Client: The target is a Bacteroidota protein, the secretion system C-terminal sorting domain-containing protein: MKLLYKIFLLAMLPLGFMVQDVKAQNVEQQRTLSTSDKKMIAYPIPANSAVYFKISVALRNEAKTVELVNVIGKTVAIQNINADGNDIVFGGLNQLPEGIYIGVMKNTEGKIIQTTKLMIQH

The starting nanobody is: QVQLVETGGGLVQAGGSLRLSCATSGFISDNAMMGWYRQAPGKERELVASILLGEVTFYADSVKGRFTISRDNAKNTISLEMNSLKPDDTAVYYCNIKDLGGSGQDNWGQGTQVTVSS

Backbone model:
Amino acid sequence: MKLLYKIFLLAMLPLGFMVQDVKAQNVEQQRTLSTSDKKMIAYPIPANSAVYFKISVALRNEAKTVELVNVIGKTVAIQNINADGNDIVFGGLNQLPEGIYIGVMKNTEGKIIQTTKLMIQH
Amino acid sequence: QVQLVETGGGLVQAGGSLRLSCATSGFISDNAMMGWYRQAPGKERELVASILLGEVTFYADSVKGRFTISRDNAKNTISLEMNSLKPDDTAVYYCNIKDLGGSGQDNWGQGTQVTVSS
């Protein structure tokens, strides 16, 4: 009776080590996924009248705004990132000159955390 | 206020190469867009190349494949490597820094002359 109980307790210890290994692997996997999954994608390229920004879940937790910036660094539009999870949209692009623009993502401190290039053609 | 000094300009024969450098005095924000502009006689200043967050954001079509913008974080400098130079590249070249996170204030250097002889 007591010996069988001790054998049972020792058998449970290997499961504890497996759980810790899985947890350590999950932390490493989470770090790797978080690093590789942080991106902002603009579409369509080229954009005509509107452009959409798809933002990864990891970036949404840090991000506050997306700005549309021209090649000389002037901000031409700003959108807040909201909790609804929808892609960010900039419309009315037909009023902007054709050319290269930069989507600039900022955090709550105003620091740039992500950029992506896009082309506007009418 | 950040002060900018361009160096590396000069006279070069067509087909030659030059490397421009922009030394900066003072802190450069991580939000800074940095660029090289040029102005030829009788023409408006034009953007040649720009970089933001260590990524190239723009090259003018007339310089693609010939010019390379780069940033040296250790030396706090921005460079423009110019290869296969043409007479049409003759201009005063200006370094520019624009803080996208602050007031949007532009900082300009005094410029350096590049002359490409045929």
């Amino acid at each position: 009776m007591k010996l069988l109980y001790k054998i049972f307790l020792l058998a449970m210890l290997p499961l504890g080590f497996m759980v810790q290994d899985v947890k350590a692997q999950n932390v490493e996997q989470q770090r790797t996924l978080s690093t590789s999954d942080k991106k902002m994608i603009a579409y369509p390229i080229p954009a005509n009248s509107a452009v959409y920004f798809k933002i990864s879940v990891a970036l949404r937790n840090e991000a506050k705004t997306v700005e549309l910036v021209n090649v000389i660094g002037k901000t031409v539009a700003i959108q807040n990132i909201n909790a609804d999870g929808n892609d960010i949209v900039f419309g009315g692009l037909n009023q902007l000159p054709e050319g290269i623009y930069i989507g600039v993502m900022k955090n709550t401190e105003g620091k740039i955390i992500q950029t992506t290039k896009l082309m506007i053609q009418h | 206020q950040v002060q900018l000094v361009e160096t590396g300009g000069g006279l070069v024969q067509a087909g030659g190469s030059l490397r421009l450098s922009c030394a900066t005095s003072g802190f450069i924000s991580d939000n800074a867009m940095m660029g090289w502009y040029r102005q030829a006689p009788g023409k408006e200043r034009e953007l040649v190349a720009s970089i933001l967050l260590g990524e190239v954001t723009f090259y003018a079509d007339s310089v693609k494949g010939r010019f390379t913008i780069s940033r040296d974080n250790a030396k706090n400098t921005i460079s423009l490597e110019m290869n296969s130079l043409k007479p049409d590249d003759t201009a005063v070249y200006y370094c520019n820094i624009k803080d996208l996170g602050g007031s949007g204030q532009d900082n300009w250097g005094q410029g350096t002359q590049v002359t490409v002889s045929s």

Where do they meet?

Consultant: At a target loop carrying V71, I72 and G73, and a neighbouring surface that includes I100, I102, K106, I112 and T115. With sequential numbering along each chain, binder residues M33, Y37, L47, F58, K98 and L100 meet the loop, while N31, L52 and L53 gather around target I112. All structures and binding changes here are computed predictions, not measurements.

Client: The first step is A32→F/V56→T. Binder A32 in CDR1 has no stable contact, and V56 in CDR2 grazes target K117. What's the verdict?

Consultant: Favourable: predicted binding improves, making this the current lead. T56 rests against target I102 and hydrogen-bonds to T115, while F32 finds no steady partner. Binder L53 gains target Q114 and T115, and binder T57 leaves I102. The new hydroxyl plausibly helps, but neither edit is tested alone.

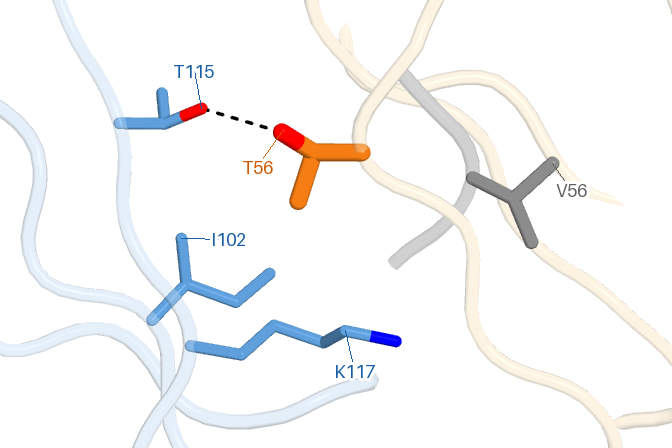
V56→T near target I102, T115 and K117, with the old side chain gray, the new one orange and target residues blue. Each close-up shows one of several predicted models, with close polar atoms joined by dashes; a bond that most other predictions lack is treated as absent in the text.

Client: Binder L53 in CDR2 now touches target I112, Q114 and T115. Which direction does predicted affinity move with L53→P?

Consultant: Upward, in the prediction, so this becomes the current lead. Of those partners, P53 keeps only I112. The pose shifts: binder S50 gains a hydrogen bond to the target V71 backbone, while binder N31 loses its bonds to target G110 and I112. Proline may stiffen CDR2 in a shape that seats better.

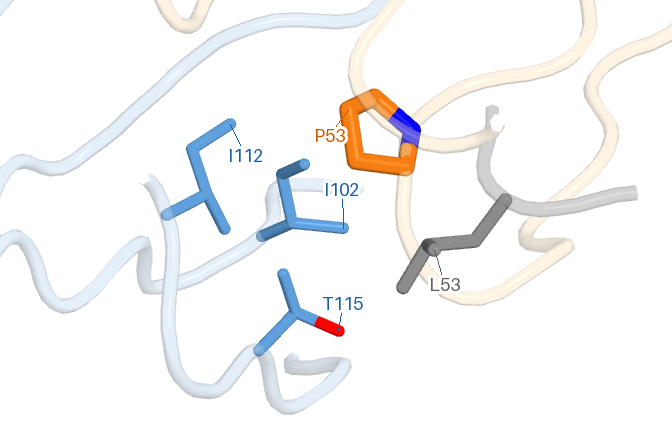
L53→P beside target I102, I112 and T115.

Client: Binder G101 in CDR3 just brushes target G110 and I112. Would G101→L help or hurt?

Consultant: Hurt, and badly, by prediction. The variant has no reliable pose, so there are no new contacts to interpret. Perhaps leucine lacks room, or the loop needs a backbone bend that glycine allows.

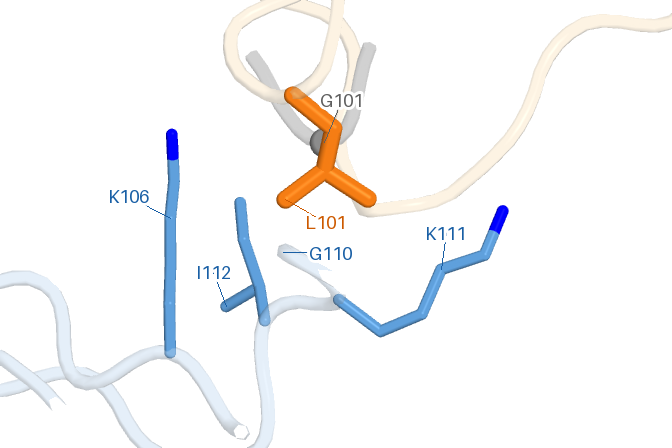
G101→L laid onto the earlier pose, near target K106, G110, K111 and I112.

Client: Binder F58 in CDR2 lies against target V71. Binder L100 in CDR3 touches target G73 and makes a backbone hydrogen bond to K106. Would F58→W/L100→V be a step backward?

Consultant: Yes, modelled binding worsens. W58 still meets target V71, and V100 keeps the bond while trading target G73 for V69 and I112. The binder shifts and loses its S50 hydrogen bond, which may be the cost, though either edit could be responsible.

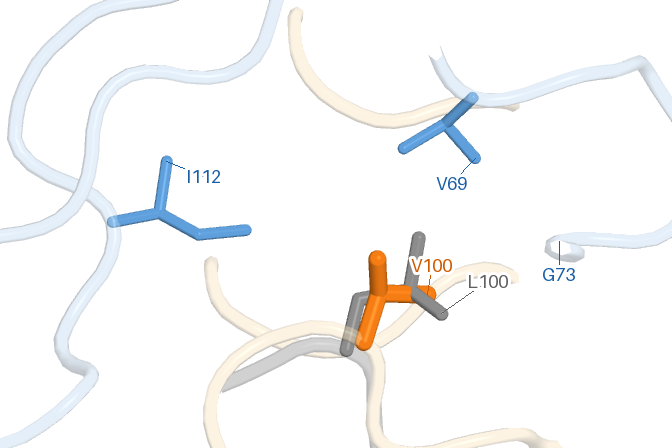
L100→V with target V69, G73 and I112.

Client: Binder K98 in CDR3 hydrogen-bonds to the target I72 backbone and leans on G73. Would the K98→L variant be expected to bind less well than the current lead?

Consultant: Yes, much weaker binding is predicted. L98 retains target G73, but the bond disappears and the pose moves. Lysine's charged tip probably suits the loop's exposed backbone oxygens, to which leucine's side chain cannot donate a hydrogen bond.

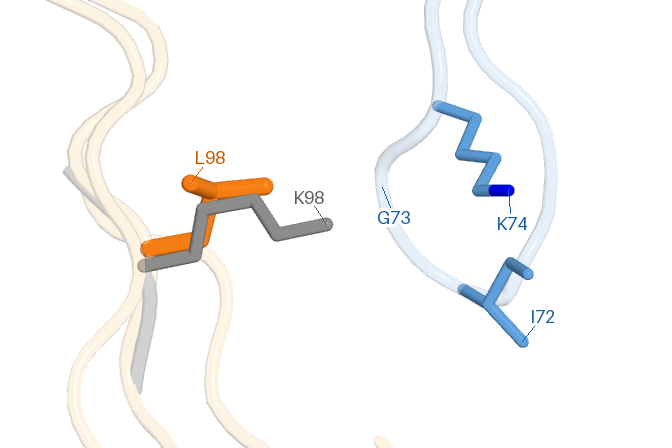
K98→L beside target I72, G73 and K74.

Client: Binder M33 in CDR1 sits against target I72 and G73. What's the verdict on M33→A?

Consultant: Favourable: computed binding improves, and this is now the current lead. A33 only skims target G73, and the pose adjusts. Trimming the long side chain may let the target loop settle more comfortably against the binder, even though this position gives up contact.

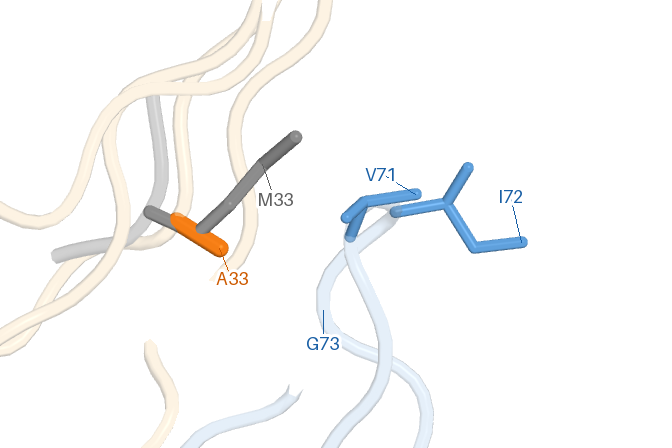
M33→A facing target V71, I72 and G73.

Client: In this lead's CDR2, L52 touches target V71 and I102, and T56 touches target I102 and K117. Which way does computed affinity move with L52→Y/T56→Q?

Consultant: Sharply downward, as modelled. Y52 adds hydrogen bonds to the backbone of target N70, V71 and G73, but Q56 only grazes target T115, T116 and K117. Binder P53 loses a contact with target I102, and binder K98 loses its hydrogen bond. The larger side chains may disturb more than the new bonds repay.

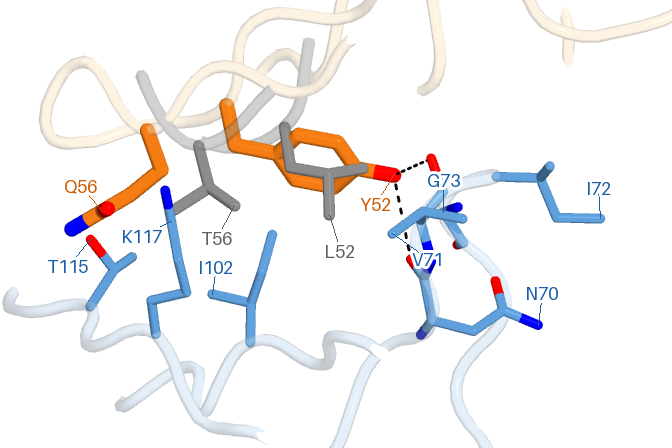
L52→Y/T56→Q among target N70, V71, G73, I102, T115 and K117.

Client: Back to binder L100, with its target G73 contact and backbone bond to K106. Would L100→M help or hurt?

Consultant: Neither, really, by prediction, so the lead stands. M100 keeps both interactions and also reaches target V69. A flexible hydrophobic side chain of similar size seems to do the same job.

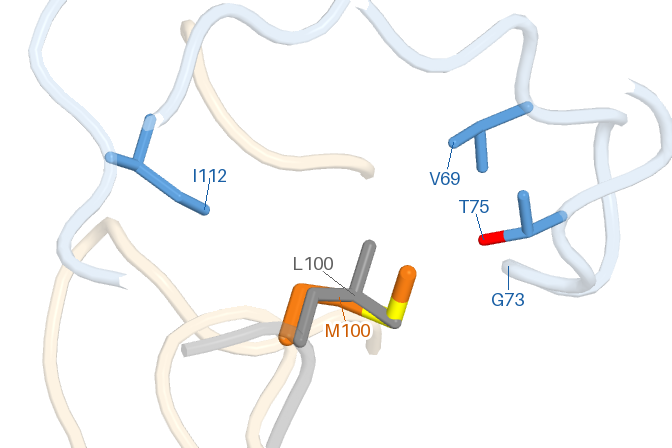
L100→M near target V69, G73, T75 and I112.

Client: Binder I28 in CDR1 and G102 in CDR3 have no lasting target contacts. Would I28→L/G102→P be a step backward?

Consultant: No, the prediction is more like standing still, and neither edit is kept. L28 remains uninvolved, while P102 meets target G110 and K111. Binder K98 loses its hydrogen bond here too, so that bond alone may not explain lysine's value.

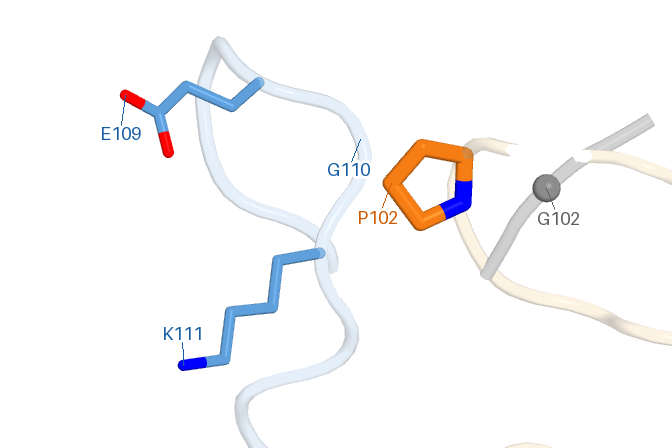
G102→P alongside target E109, G110 and K111.

Client: Binder P53 rests on target I102 and I112, while binder K98 engages target I72 and G73. Is weaker binding predicted for P53→R/K98→W?

Consultant: Yes, far weaker binding is expected, and no dependable pose emerges. Arginine would put charge on a hydrophobic patch, and tryptophan would replace lysine's amine with a bulky ring. Either could be damaging, and the pair doesn't separate them.

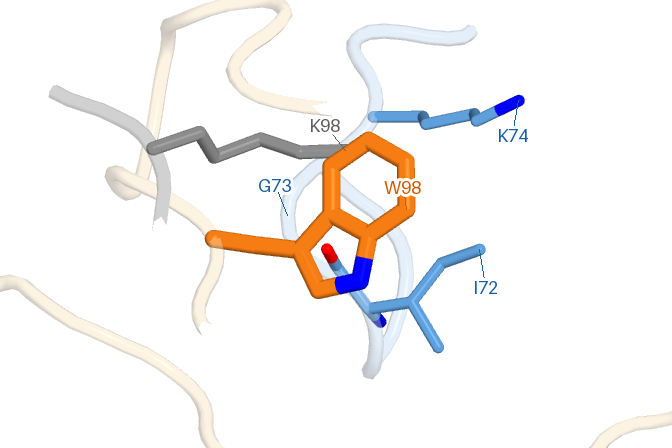
K98→W with target I72, G73 and K74.

Client: In the binder's CDR2, G54 lightly touches target T115, and F58 covers target V71. What's the verdict on G54→P/F58→S?

Consultant: Unfavourable, with weaker predicted binding. Both positions keep their partners, so the contacts don't explain it. Serine may cover the valine less fully, or proline may strain the turn.

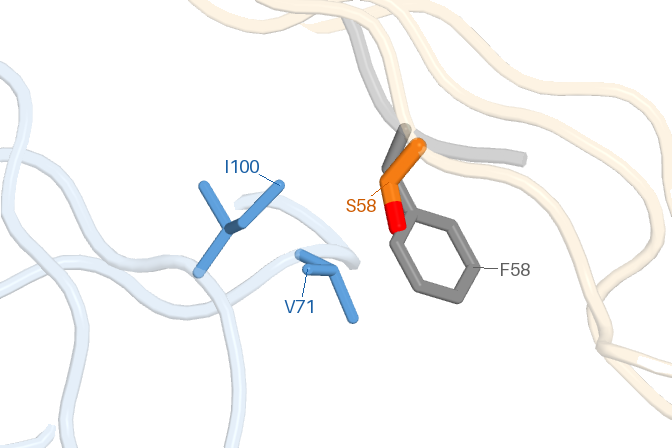
F58→S near target V71 and I100.

Client: Binder N31 in CDR1 lies on target I112. Where does modelled affinity go with N31→D?

Consultant: Nowhere; the computed affinity stays put, and the lead keeps asparagine. D31 still touches target I112, suggesting that a similar shape suffices and a negative charge is tolerated.

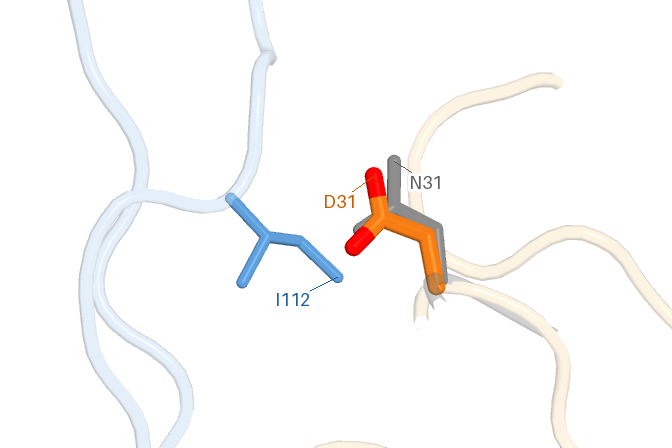
N31→D beside target I112.

Client: Binder F58 contacts target V71, and binder G102 has no regular partner. Would F58→Y/G102→P help or hurt?

Consultant: Neither, as modelled, so the lead is unchanged. Y58 holds on to target V71, and P102 picks up target G110. The aromatic contact seems preserved, while the added one brings no evident benefit.

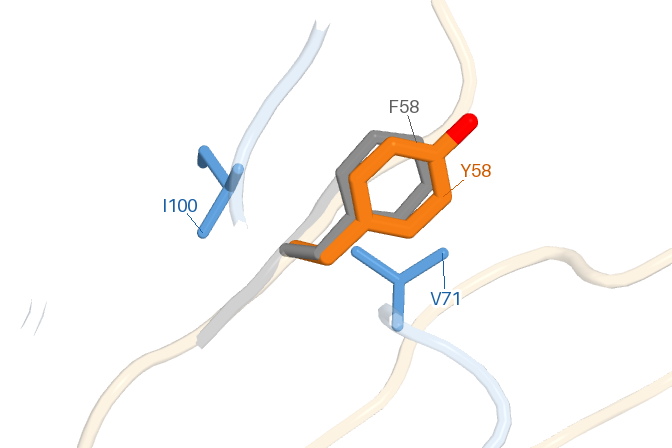
F58→Y with target V71 and I100.

Client: Would F58→Y alone, at that same contact with target V71, be a step backward?

Consultant: No, predicted binding stands still, and F58 stays. Tyrosine meets the same valine, so the ring probably does the work and the hydroxyl matters little.

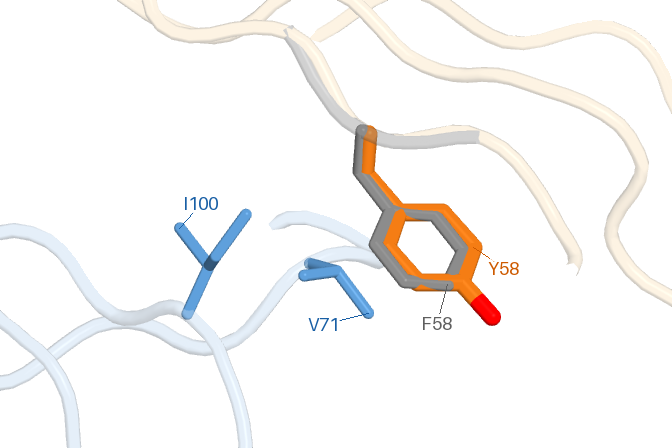
F58→Y next to target V71 and I100.

Client: Binder N31 touches target I112, and binder L52 spans target V71 and I102. Would weaker binding be predicted for N31→H/L52→F?

Consultant: Yes, considerably weaker binding is predicted. H31 adds target K111 and F52 adds target G73, but binder P53 leaves target I102 and binder K98 loses its bond. The same losses accompany tyrosine at 52, hinting that a ring wedges the surfaces apart, although neither aromatic edit is tested alone.

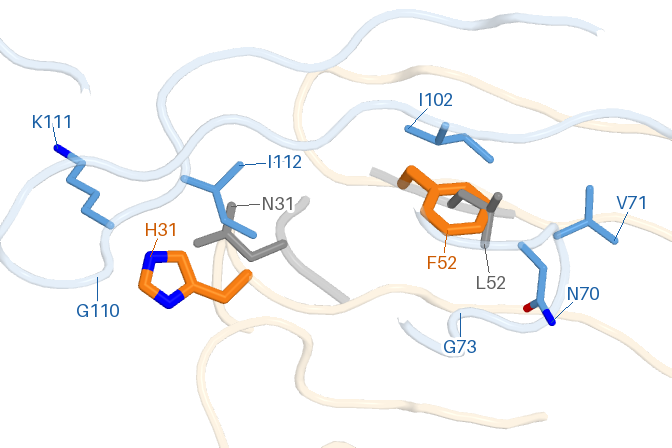
N31→H/L52→F among target V71, G73, I102, K111 and I112.

Client: With binder N31 on target I112 and binder G54 just reaching target T115, what's the verdict on N31→V/G54→F?

Consultant: Strongly unfavourable, with much weaker computed binding. V31 keeps target I112 and F54 settles against T115, but binder P53 loses target I102. Both replacements of G54 come in losing pairs, so the turn may need glycine, though their partner edits leave that uncertain.

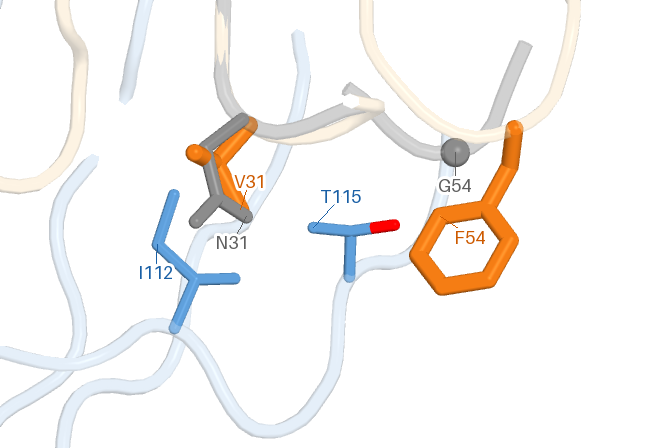
N31→V/G54→F near target I112 and T115.

Client: Binder S50 in CDR2 hydrogen-bonds to the target V71 backbone. Which direction does predicted affinity move with S50→D?

Consultant: Steeply downward, in the prediction, with no trustworthy pose. Serine's small hydroxyl can donate a hydrogen bond. Aspartate's carboxylate cannot, and it would probably bury a charge beside the hydrophobic tip of the target loop.

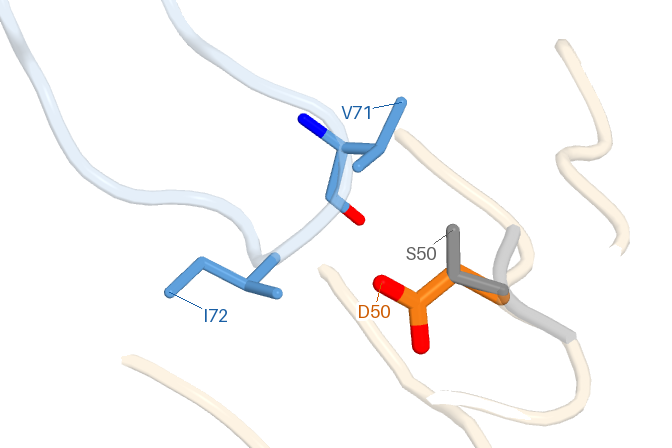
S50→D laid onto the earlier pose, beside target V71 and I72.

Client: Binder L52 and F58 both touch target V71, and L52 also reaches target I102. Would L52→I/F58→Y help or hurt?

Consultant: Hurt, by prediction, although the partners stay the same. Since F58→Y alone is neutral, isoleucine is the likelier cause. Its branch sits closer to the backbone and may fit less well.

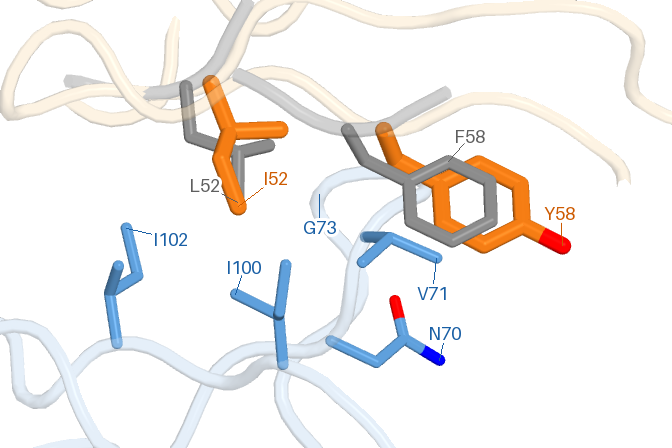
L52→I/F58→Y with target N70, V71, G73, I100 and I102.

Client: Binder G102 has no steady contact in the current lead. Would G102→P alone be a step backward?

Consultant: No, modelled binding holds level, and the edit isn't kept. P102 lies against target G110 and K111, but those contacts appear too peripheral to matter.

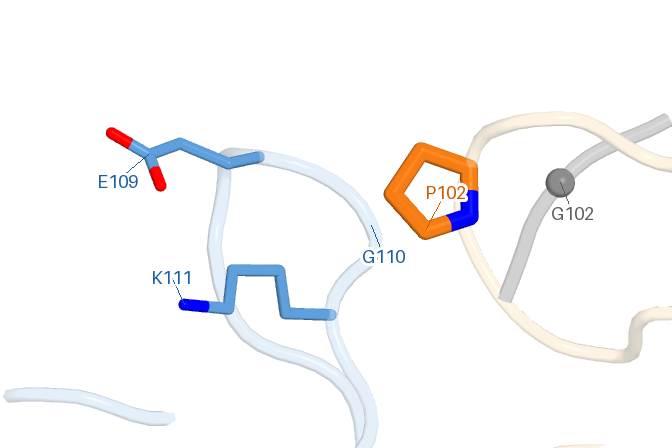
G102→P near target E109, G110 and K111.

Client: Which design comes out best overall?

Consultant: The one carrying A32→F/M33→A/L53→P/V56→T. Its interface is confidently modelled, and it is predicted to bind far better than the start. Its sequence is: QVQLVETGGGLVQAGGSLRLSCATSGFISDNFAMGWYRQAPGKERELVASILPGETTFYADSVKGRFTISRDNAKNTISLEMNSLKPDDTAVYYCNIKDLGGSGQDNWGQGTQVTVSS

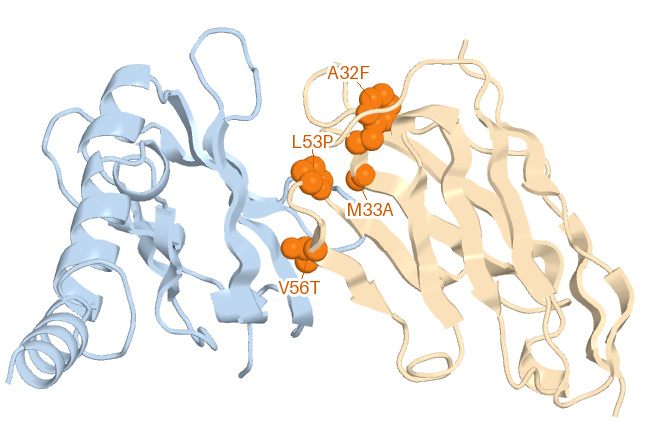
The whole final complex, with the target pale blue, the binder pale orange and side chains that differ from the start as orange spheres.

Client: So what does this target want from a binder?

Consultant: The predictions favour a snug fit around the target's V71 to G73 loop. Binder Y37, L47, L52 and F58 supply hydrophobic cover, while a small hydroxyl at S50 and a long, amine-tipped K98 bond to the loop's backbone. Alanine beats methionine at binder position 33, leucine looks best at 52, and phenylalanine or tyrosine serves at 58.

Beside the loop, they favour binder P53 against target I102 and I112, probably with a compact threonine at 56. Binder position 100 accepts leucine or methionine, with the backbone bond to target K106 intact, and position 31 accepts asparagine or aspartate.

They argue against aspartate at binder position 50, a hydrophobic replacement for K98, and leucine at G101. Less certainly, because the edits come in pairs, they disfavour rings at 52 and replacing G54. Extra contacts alone earn little: the predictions favour side chains that leave the target loop room to sit and give its backbone suitable partners.